Designing a minibinder against a Paenibacillus zinc ribbon protein

A phenylalanine sits on a loop of the target, among prolines and methionines, beside a helical surface of leucines and glutamates. The target is a putative zinc ribbon domain-containing protein from Paenibacillus.

Target sequence: MEQEHVRQVQDEPKFCQSCGMPMPTEDLLGTNKEGQKIEDYCVYCYEDGAFKQPDITLQEMSDICTGYLVQEGMDEDVARKLLAEQLPHLKRWRGVASSPSTN

The binder has 91 residues and meets this site with its second and fourth helices.

Starting binder sequence: SRRRKRRLKRRARKLFRKMRRLAPKNKRLARYMDYFLWFLERAESDEVLDAIEKALELMEEAARKLPPKEAVEKVAPILFAWLFYIRYLMQ

Structure prediction before any mutation:
């Protein structure tokens, strides 16, 4: 049995810059146009160089992720606060989403 | 407190040893469990410890109530969801 070289993650996990999920294994990574694994986005958000839901809004993403977190036992108010504070800072949403505060 | 943190670490290690025995080839689960212990070791506020304890309670309940295969399948997404929140709290 031939072992693939597994890249060692020695520090912090990679987080999807679209939905915020951790991506500790290569099977969770999305793909570029050449089919190569990338580290910016997860397989559920990004495939073949494009977002699978290119027209989804930040609020819609937040609502979907809230539902998932609540299903796993998180209080809804906690999940909504977490996502409202984290998602706007992710690469996909920076400068596109309404910032909580604007100077 | 030191006593609360020590007790939580003991509980987590006990559960995670069981999960490793039930799913020894599940590298994703193993990595999530390692990250959970990493954050627990560094937890210094009651808010972080509350989140850690709640996540642990959910995982322990799954392990107690579900058959082994289903318990493993439930513990992984709990770890995933709650690691996201715990990291946020510790930033």
């Amino acid at each position: 049995m031939e072992q693939e070289h597994v890249r060692q993650v020695q520090d912090e996990p990679k987080f999807c810059q679209s939905c915020g999920m951790p991506m500790p294994t290569e099977d969770l990574l999305g793909t570029n146009k050449e089919g190569q694994k990338i580290e910016d986005y997860c397989v559920y958000c990004y495939e073949d160089g494009a977002f699978k839901q290119p027209d989804i809004t930040l609020q819609e993403m937040s609502d979907i992720c809230t539902g998932y977190l609540v299903q796993e036992g998180m209080d809804e108010d906690v999940a909504r606060k977490l996502l409202a504070e984290q998602l706007p800072h992710l690469k996909r949403w920076r400068g596109v989403a309404s910032s909580p505060s604007t100077n | 407190s030191r006593r609360r943190k020590r007790r939580l670490k003991r509980r987590a290690r006990k559960l995670f040893r069981k999960m490793r025995r039930l799913a020894p080839k599940n590298k994703r689960l193993a990595r999530y469990m390692d990250y959970f212990l990493w954050f627990l070791e560094r937890a210094e506020s009651d808010e972080v410890l509350d989140a850690i304890e709640k996540a642990l309670e959910l995982m322990e309940e799954a392990a107690r109530k579900l058959p082994p295969k289903e318990a493993v399948e439930k513990v992984a997404p709990i770890l995933f969801a709650w690691l996201f929140y715990i990291r946020y709290l510790m930033q």

Every structure and binding effect described here is computed, not measured. Each mutant makes one edit to the running best, initially the starting binder, and is compared with it.

What happens with lysine in place of Arg31, a binder residue on helix 2 that only grazes the target's Pro24?

Prediction: Predicted binding is essentially unchanged, so Arg31 stays. The lysine rests against target Pro24 and Thr25, but contacts gained and lost elsewhere may cancel out.

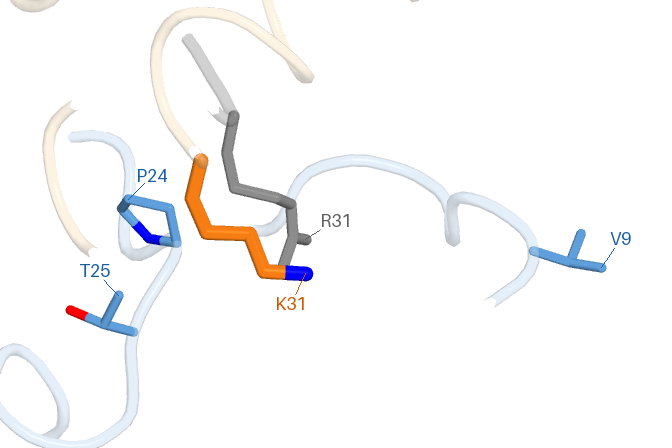
Lysine (orange) in place of Arg31 (gray), with target Val9, Pro24 and Thr25 in blue. Each close-up shows one of several predicted models, with close polar atoms joined by dashes; a bond that most other predictions lack is treated as absent in the text.

What about glutamate in place of Tyr85, which lies on helix 4 against the target's Met74, Val78 and Leu82?

Prediction: Predicted binding is weaker, and Tyr85 stays. The mutant cannot be placed reliably on the target, so its contacts are unknown. A charged group probably suits this hydrophobic patch poorly.

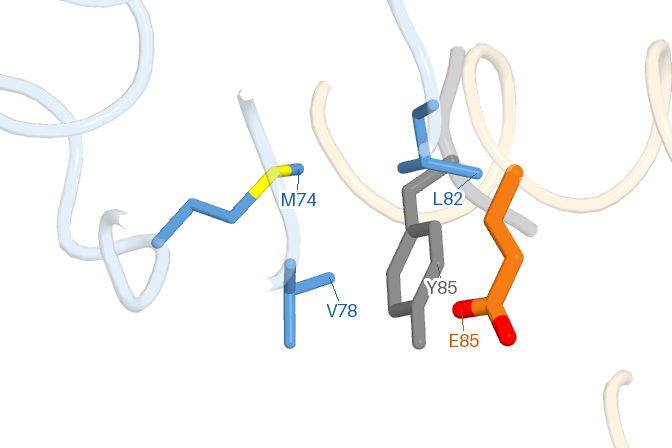
Glutamate in place of Tyr85, with target Met74, Val78 and Leu82.

Does leucine in place of Lys27 matter, at a helix 2 position with no consistent target contact?

Prediction: Predicted binding is about the same, and the edit is set aside. The leucine only brushes target Thr25, likely burying too little surface to count.

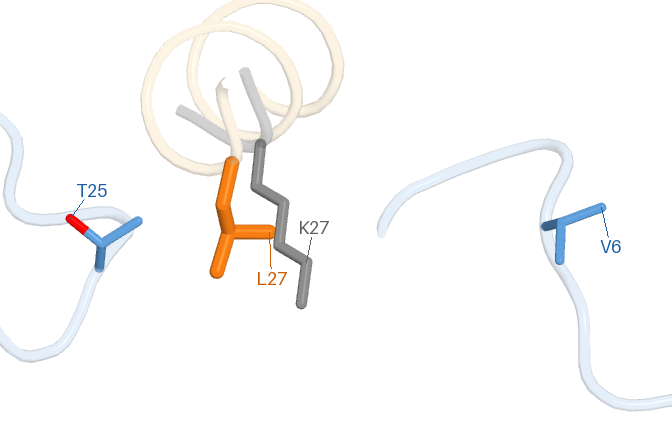
Leucine in place of Lys27, with target Val6 and Thr25.

How does the binder fare with asparagine in place of Lys74, which forms a salt bridge from helix 4 to the target's Glu72?

Prediction: The modelled interface holds about level, and Lys74 remains. Asparagine hardly reaches the glutamate, suggesting that this salt bridge adds little, as is common for charge pairs exposed to water.

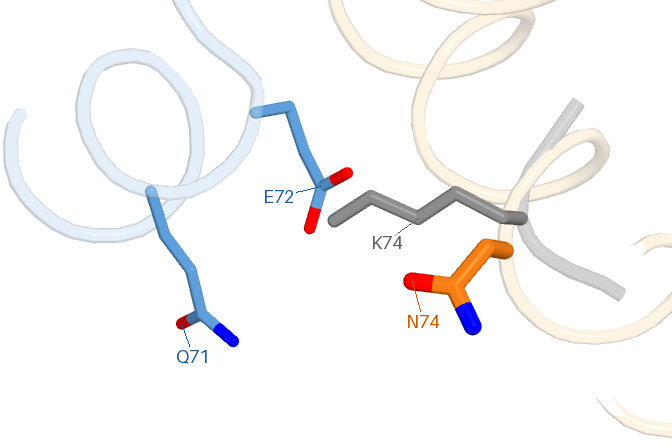
Asparagine in place of Lys74, with target Gln71 and Glu72.

On helix 4, the binder's Tyr88 touches target Leu82, Glu85 and Gln86 and hydrogen bonds to that glutamate. What follows from phenylalanine in place of Tyr88?

Prediction: Predicted binding hardly moves, so the tyrosine stays. The binder shifts, and the ring meets target Leu82, Gln86 and Leu90. New hydrophobic contact may offset the lost hydrogen bond.

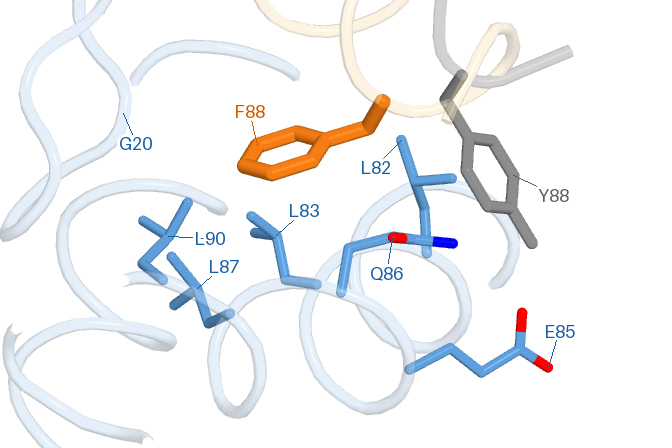
Phenylalanine in place of Tyr88, with target Leu82, Glu85, Gln86 and Leu90.

Next door, the binder's Arg87 lies against target Phe15 and makes a salt bridge with target Glu12. What does aspartate in place of Arg87 do?

Prediction: Predicted binding is stronger, and this mutant becomes the running best. Aspartate keeps only the Phe15 contact. Elsewhere, the binder's Tyr35 gains a hydrogen bond to the backbone of target Lys14, but that bond also appears in neutral mutants, so the contacts do not explain the gain. Perhaps the position prefers a water-loving side chain without arginine's broad tip.

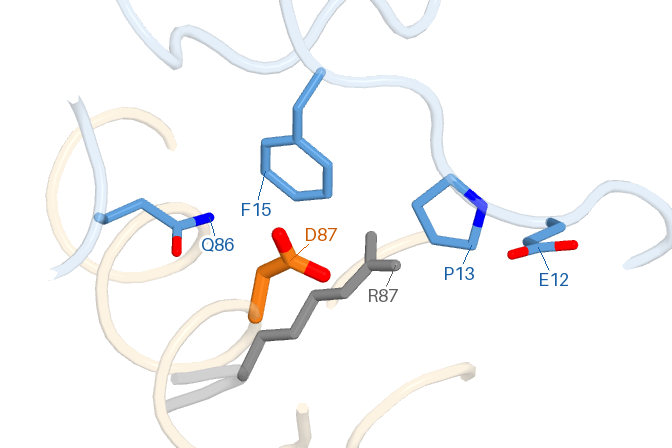
Aspartate in place of Arg87, with target Glu12, Pro13, Phe15 and Gln86.

What should we expect from isoleucine in place of Asp34, a helix 2 residue with no stable hold on the target?

Prediction: Predicted binding is effectively unchanged, and Asp34 is retained. Isoleucine reaches His5 and Val9 near the start of the target chain, a stretch that may be too mobile to offer much grip.

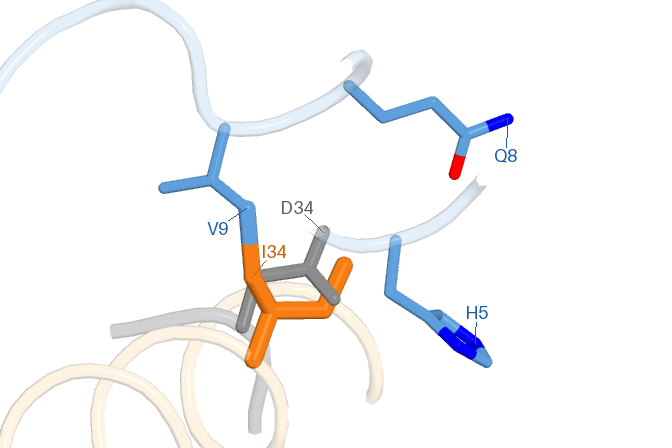
Isoleucine in place of Asp34, with target His5, Gln8 and Val9.

And arginine in place of Pro77, which sits in helix 4 against the target's Glu72?

Prediction: The modelled interface improves, and the edit is carried forward. Arginine keeps that contact and adds a salt bridge to the same glutamate. The charge pair may be responsible, and removing a proline may also steady the helix.

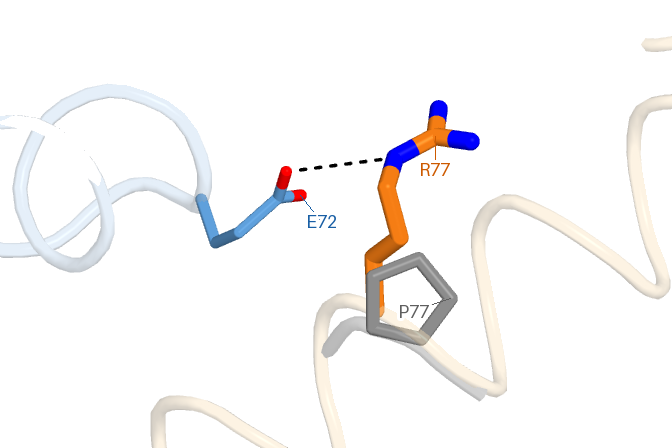
Arginine in place of Pro77, with target Glu72.

What comes of tryptophan in place of Tyr85, the helix 4 ring covering target Met74, Val78 and Leu82?

Prediction: This mutant is expected to be a far weaker binder and is dropped. Tryptophan touches the same residues, so the contacts leave the loss unexplained. The larger ring plausibly fits badly in a space that suits tyrosine.

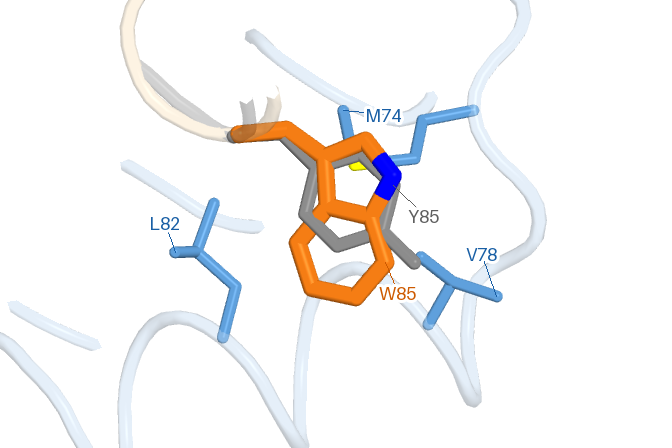
Tryptophan in place of Tyr85, with target Met74, Val78 and Leu82.

In the running best, Arg31 of helix 2 now lies along target Pro24 and Thr25 and hydrogen bonds to the proline's backbone. How does alanine in place of Arg31 compare?

Prediction: The edit is predicted to boost binding and joins the running best. Alanine touches only target Pro24. It favors a helix and has no long side chain to immobilize, which may outweigh the lost contacts.

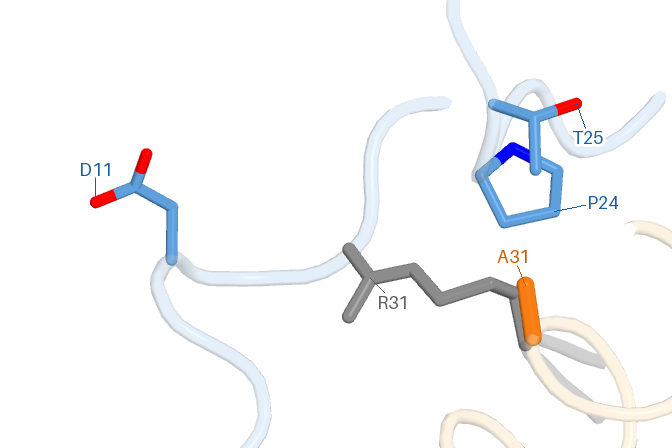
Alanine in place of Arg31, with target Asp11, Pro24 and Thr25.

What is the effect of isoleucine in place of Asp87, which meets the target's Phe15 from helix 4?

Prediction: Predicted binding is greatly reduced, so Asp87 stays. Isoleucine still touches Phe15. Although some contacts form elsewhere, the binder's Tyr35 loses its hold on target Lys14 and Met23, and its Trp38 leaves target Glu12. A branched hydrophobic residue here may disturb how helix 2 meets the target's loop.

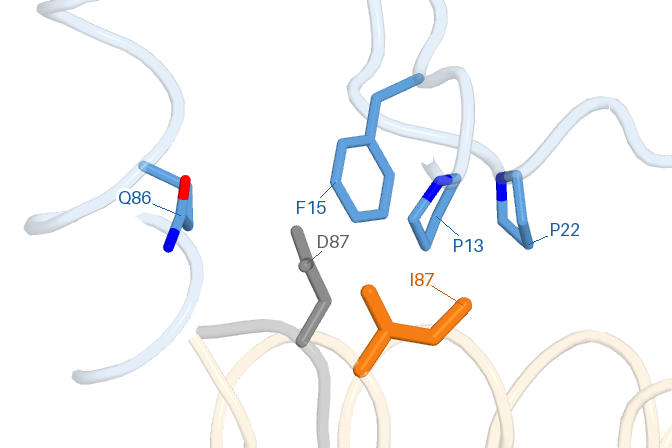
Isoleucine in place of Asp87, with target Pro13, Phe15, Pro22 and Gln86.

How about methionine in place of Phe84, a helix 4 residue set among target Gly20, Leu82, Leu83 and Gln86?

Prediction: This mutant is expected to be a stronger binder and takes over as the running best. Methionine keeps all those partners except Gln86. With no new contact to credit, a likely reason is that its flexible chain fits more easily than a rigid ring.

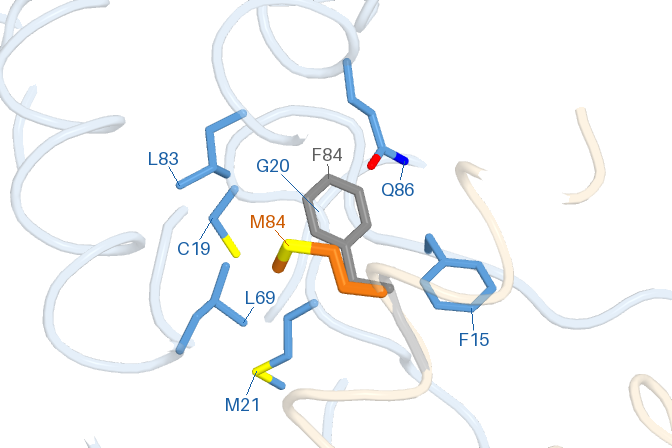
Methionine in place of Phe84, with target Phe15, Gly20, Leu69, Leu83 and Gln86.

From helix 2, the binder's Tyr35 spans target Pro13, Pro22, Met23 and Pro24 and hydrogen bonds to the target backbone at Lys14 and Met23. What happens with glutamine in place of Tyr35?

Prediction: The modelled interface deteriorates, and the tyrosine is kept. Glutamine touches only target Pro13 and Pro24 and makes neither hydrogen bond, apparently lacking the ring's reach and breadth.

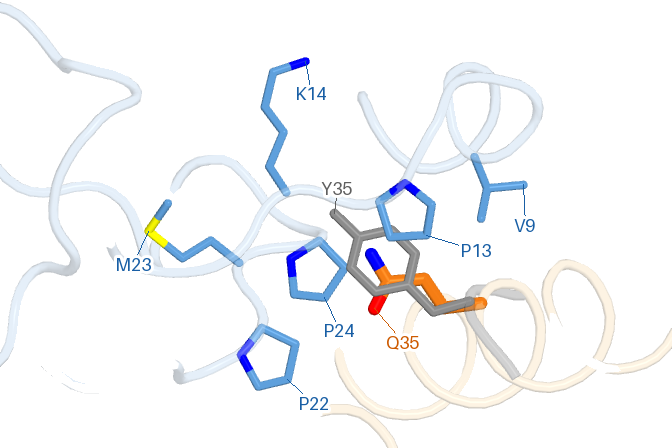
Glutamine in place of Tyr35, with target Pro13, Lys14, Pro22, Met23 and Pro24.

What about alanine in place of Arg28, which reaches from helix 2 to touch target Leu28 and form a salt bridge with target Asp27?

Prediction: The edit is predicted to diminish binding and is left behind. Alanine merely skims target Pro24 and Thr25, so the lost charge pair and packing are the probable cost.

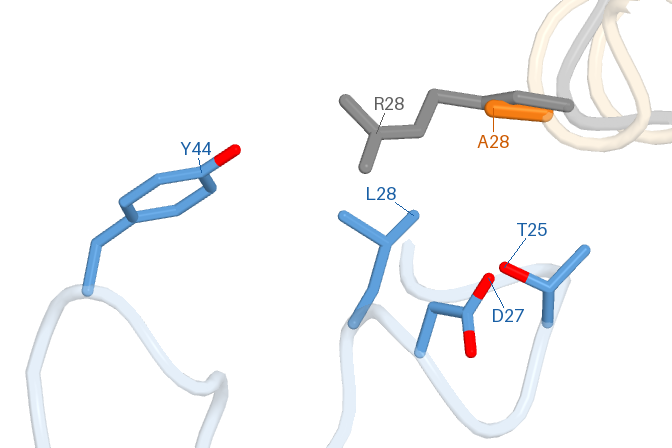
Alanine in place of Arg28, with target Thr25, Asp27, Leu28 and Tyr44.

How does tyrosine in place of Asp87 fare, on helix 4 against the target's Phe15?

Prediction: Predicted binding is reduced, and the aspartate remains. Tyrosine touches target Phe15 and Leu90 and hydrogen bonds to target Gln17, while the binder's Tyr88 loses its hydrogen bond and packing with target Glu85. Making room for the ring may cost more than the new contacts return.

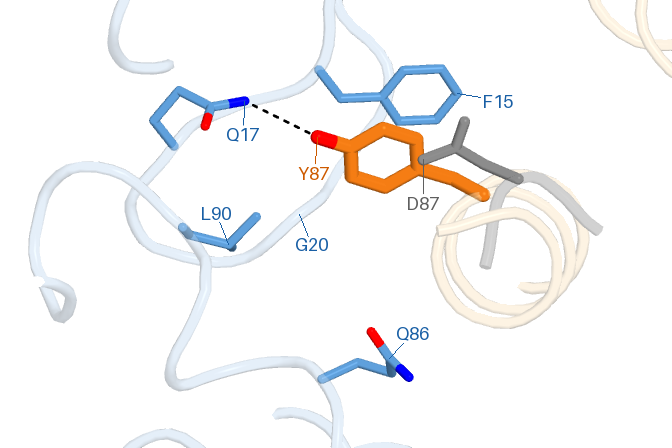
Tyrosine in place of Asp87, with target Phe15, Gln17 and Leu90.

And lysine in place of Asp87, reversing the charge beside target Phe15?

Prediction: Predicted binding is much the same, so the running best keeps aspartate. Lysine also touches Phe15. The sign of the charge seems to matter less here than having a compact, well-hydrated end group.

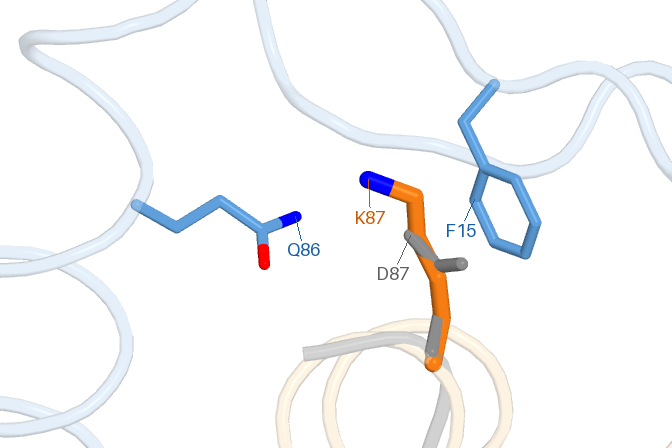
Lysine in place of Asp87, with target Phe15 and Gln86.

What follows from phenylalanine in place of Tyr35, the helix 2 residue that covers the target's proline-rich loop and hydrogen bonds to its backbone?

Prediction: Predicted binding is weaker, and Tyr35 stays. The ring still covers target Pro13, Pro22, Met23 and Pro24, but the bonds to Lys14 and Met23 vanish, which points to the hydroxyl as a contributor in its own right.

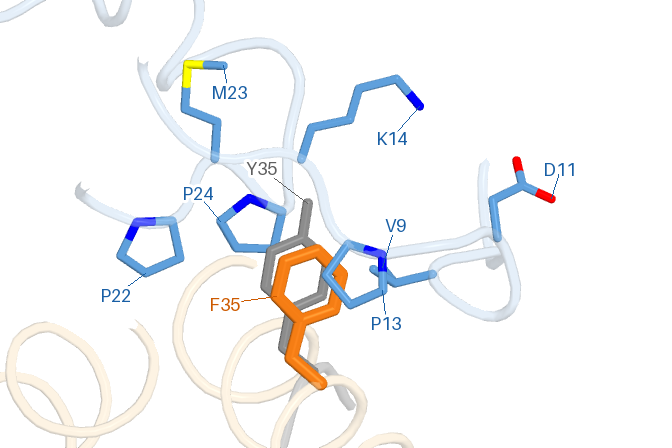
Phenylalanine in place of Tyr35, with target Pro13, Lys14, Pro22, Met23 and Pro24.

What does glutamate in place of Phe39 do, where helix 2 rests on target Pro13 and Phe15?

Prediction: The modelled interface deteriorates sharply, and Phe39 is retained. Glutamate finds no lasting partner. The binder's Tyr32 gains a hydrogen bond to the backbone of target Pro22, but its Tyr35 parts from target Lys14, Met23 and Pro24. Phe39 probably both covers a hydrophobic patch and helps seat Tyr35.

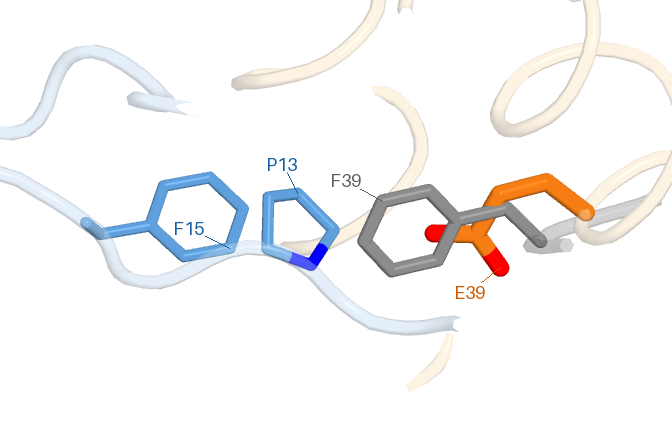
Glutamate in place of Phe39, with target Pro13 and Phe15.

The overall best carries alanine in place of Arg31, arginine in place of Pro77, methionine in place of Phe84 and aspartate in place of Arg87. It is expected to be a far stronger binder than the start, and its interface is modelled with confidence.

Final binder sequence: SRRRKRRLKRRARKLFRKMRRLAPKNKRLAAYMDYFLWFLERAESDEVLDAIEKALELMEEAARKLPPKEAVEKVARILFAWLMYIDYLMQ

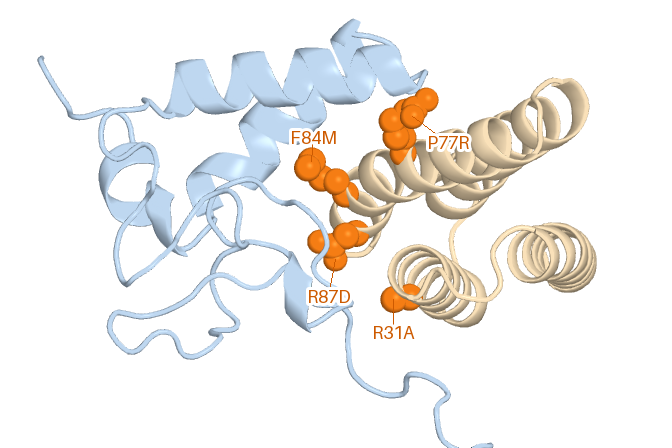
The whole final complex, with the target pale blue, the binder pale orange and side chains that differ from the start as orange spheres.

So what does this target want from a binder? On helix 2, the predictions favor Tyr35, with both ring and hydroxyl, against the target's loop, and the aromatic Phe39 over target Pro13 and Phe15. They also favor a positive Arg28 opposite target Asp27 and a small alanine at position 31.

On helix 4, they favor Arg77 paired with target Glu72, a flexible Met84 beside target Leu82 and Leu83, and Tyr85 on the patch formed by target Met74, Val78 and Leu82. Binder position 87 does best with aspartate or lysine, while positions 27, 34, 74 and 88 tolerate the edits tried.

The predictions argue against glutamate at the binder's hydrophobic positions 39 and 85, a larger ring at 85, isoleucine or tyrosine at 87, and giving up the polar bonds made by positions 28 and 35. Touching more of the target does not by itself improve predicted binding.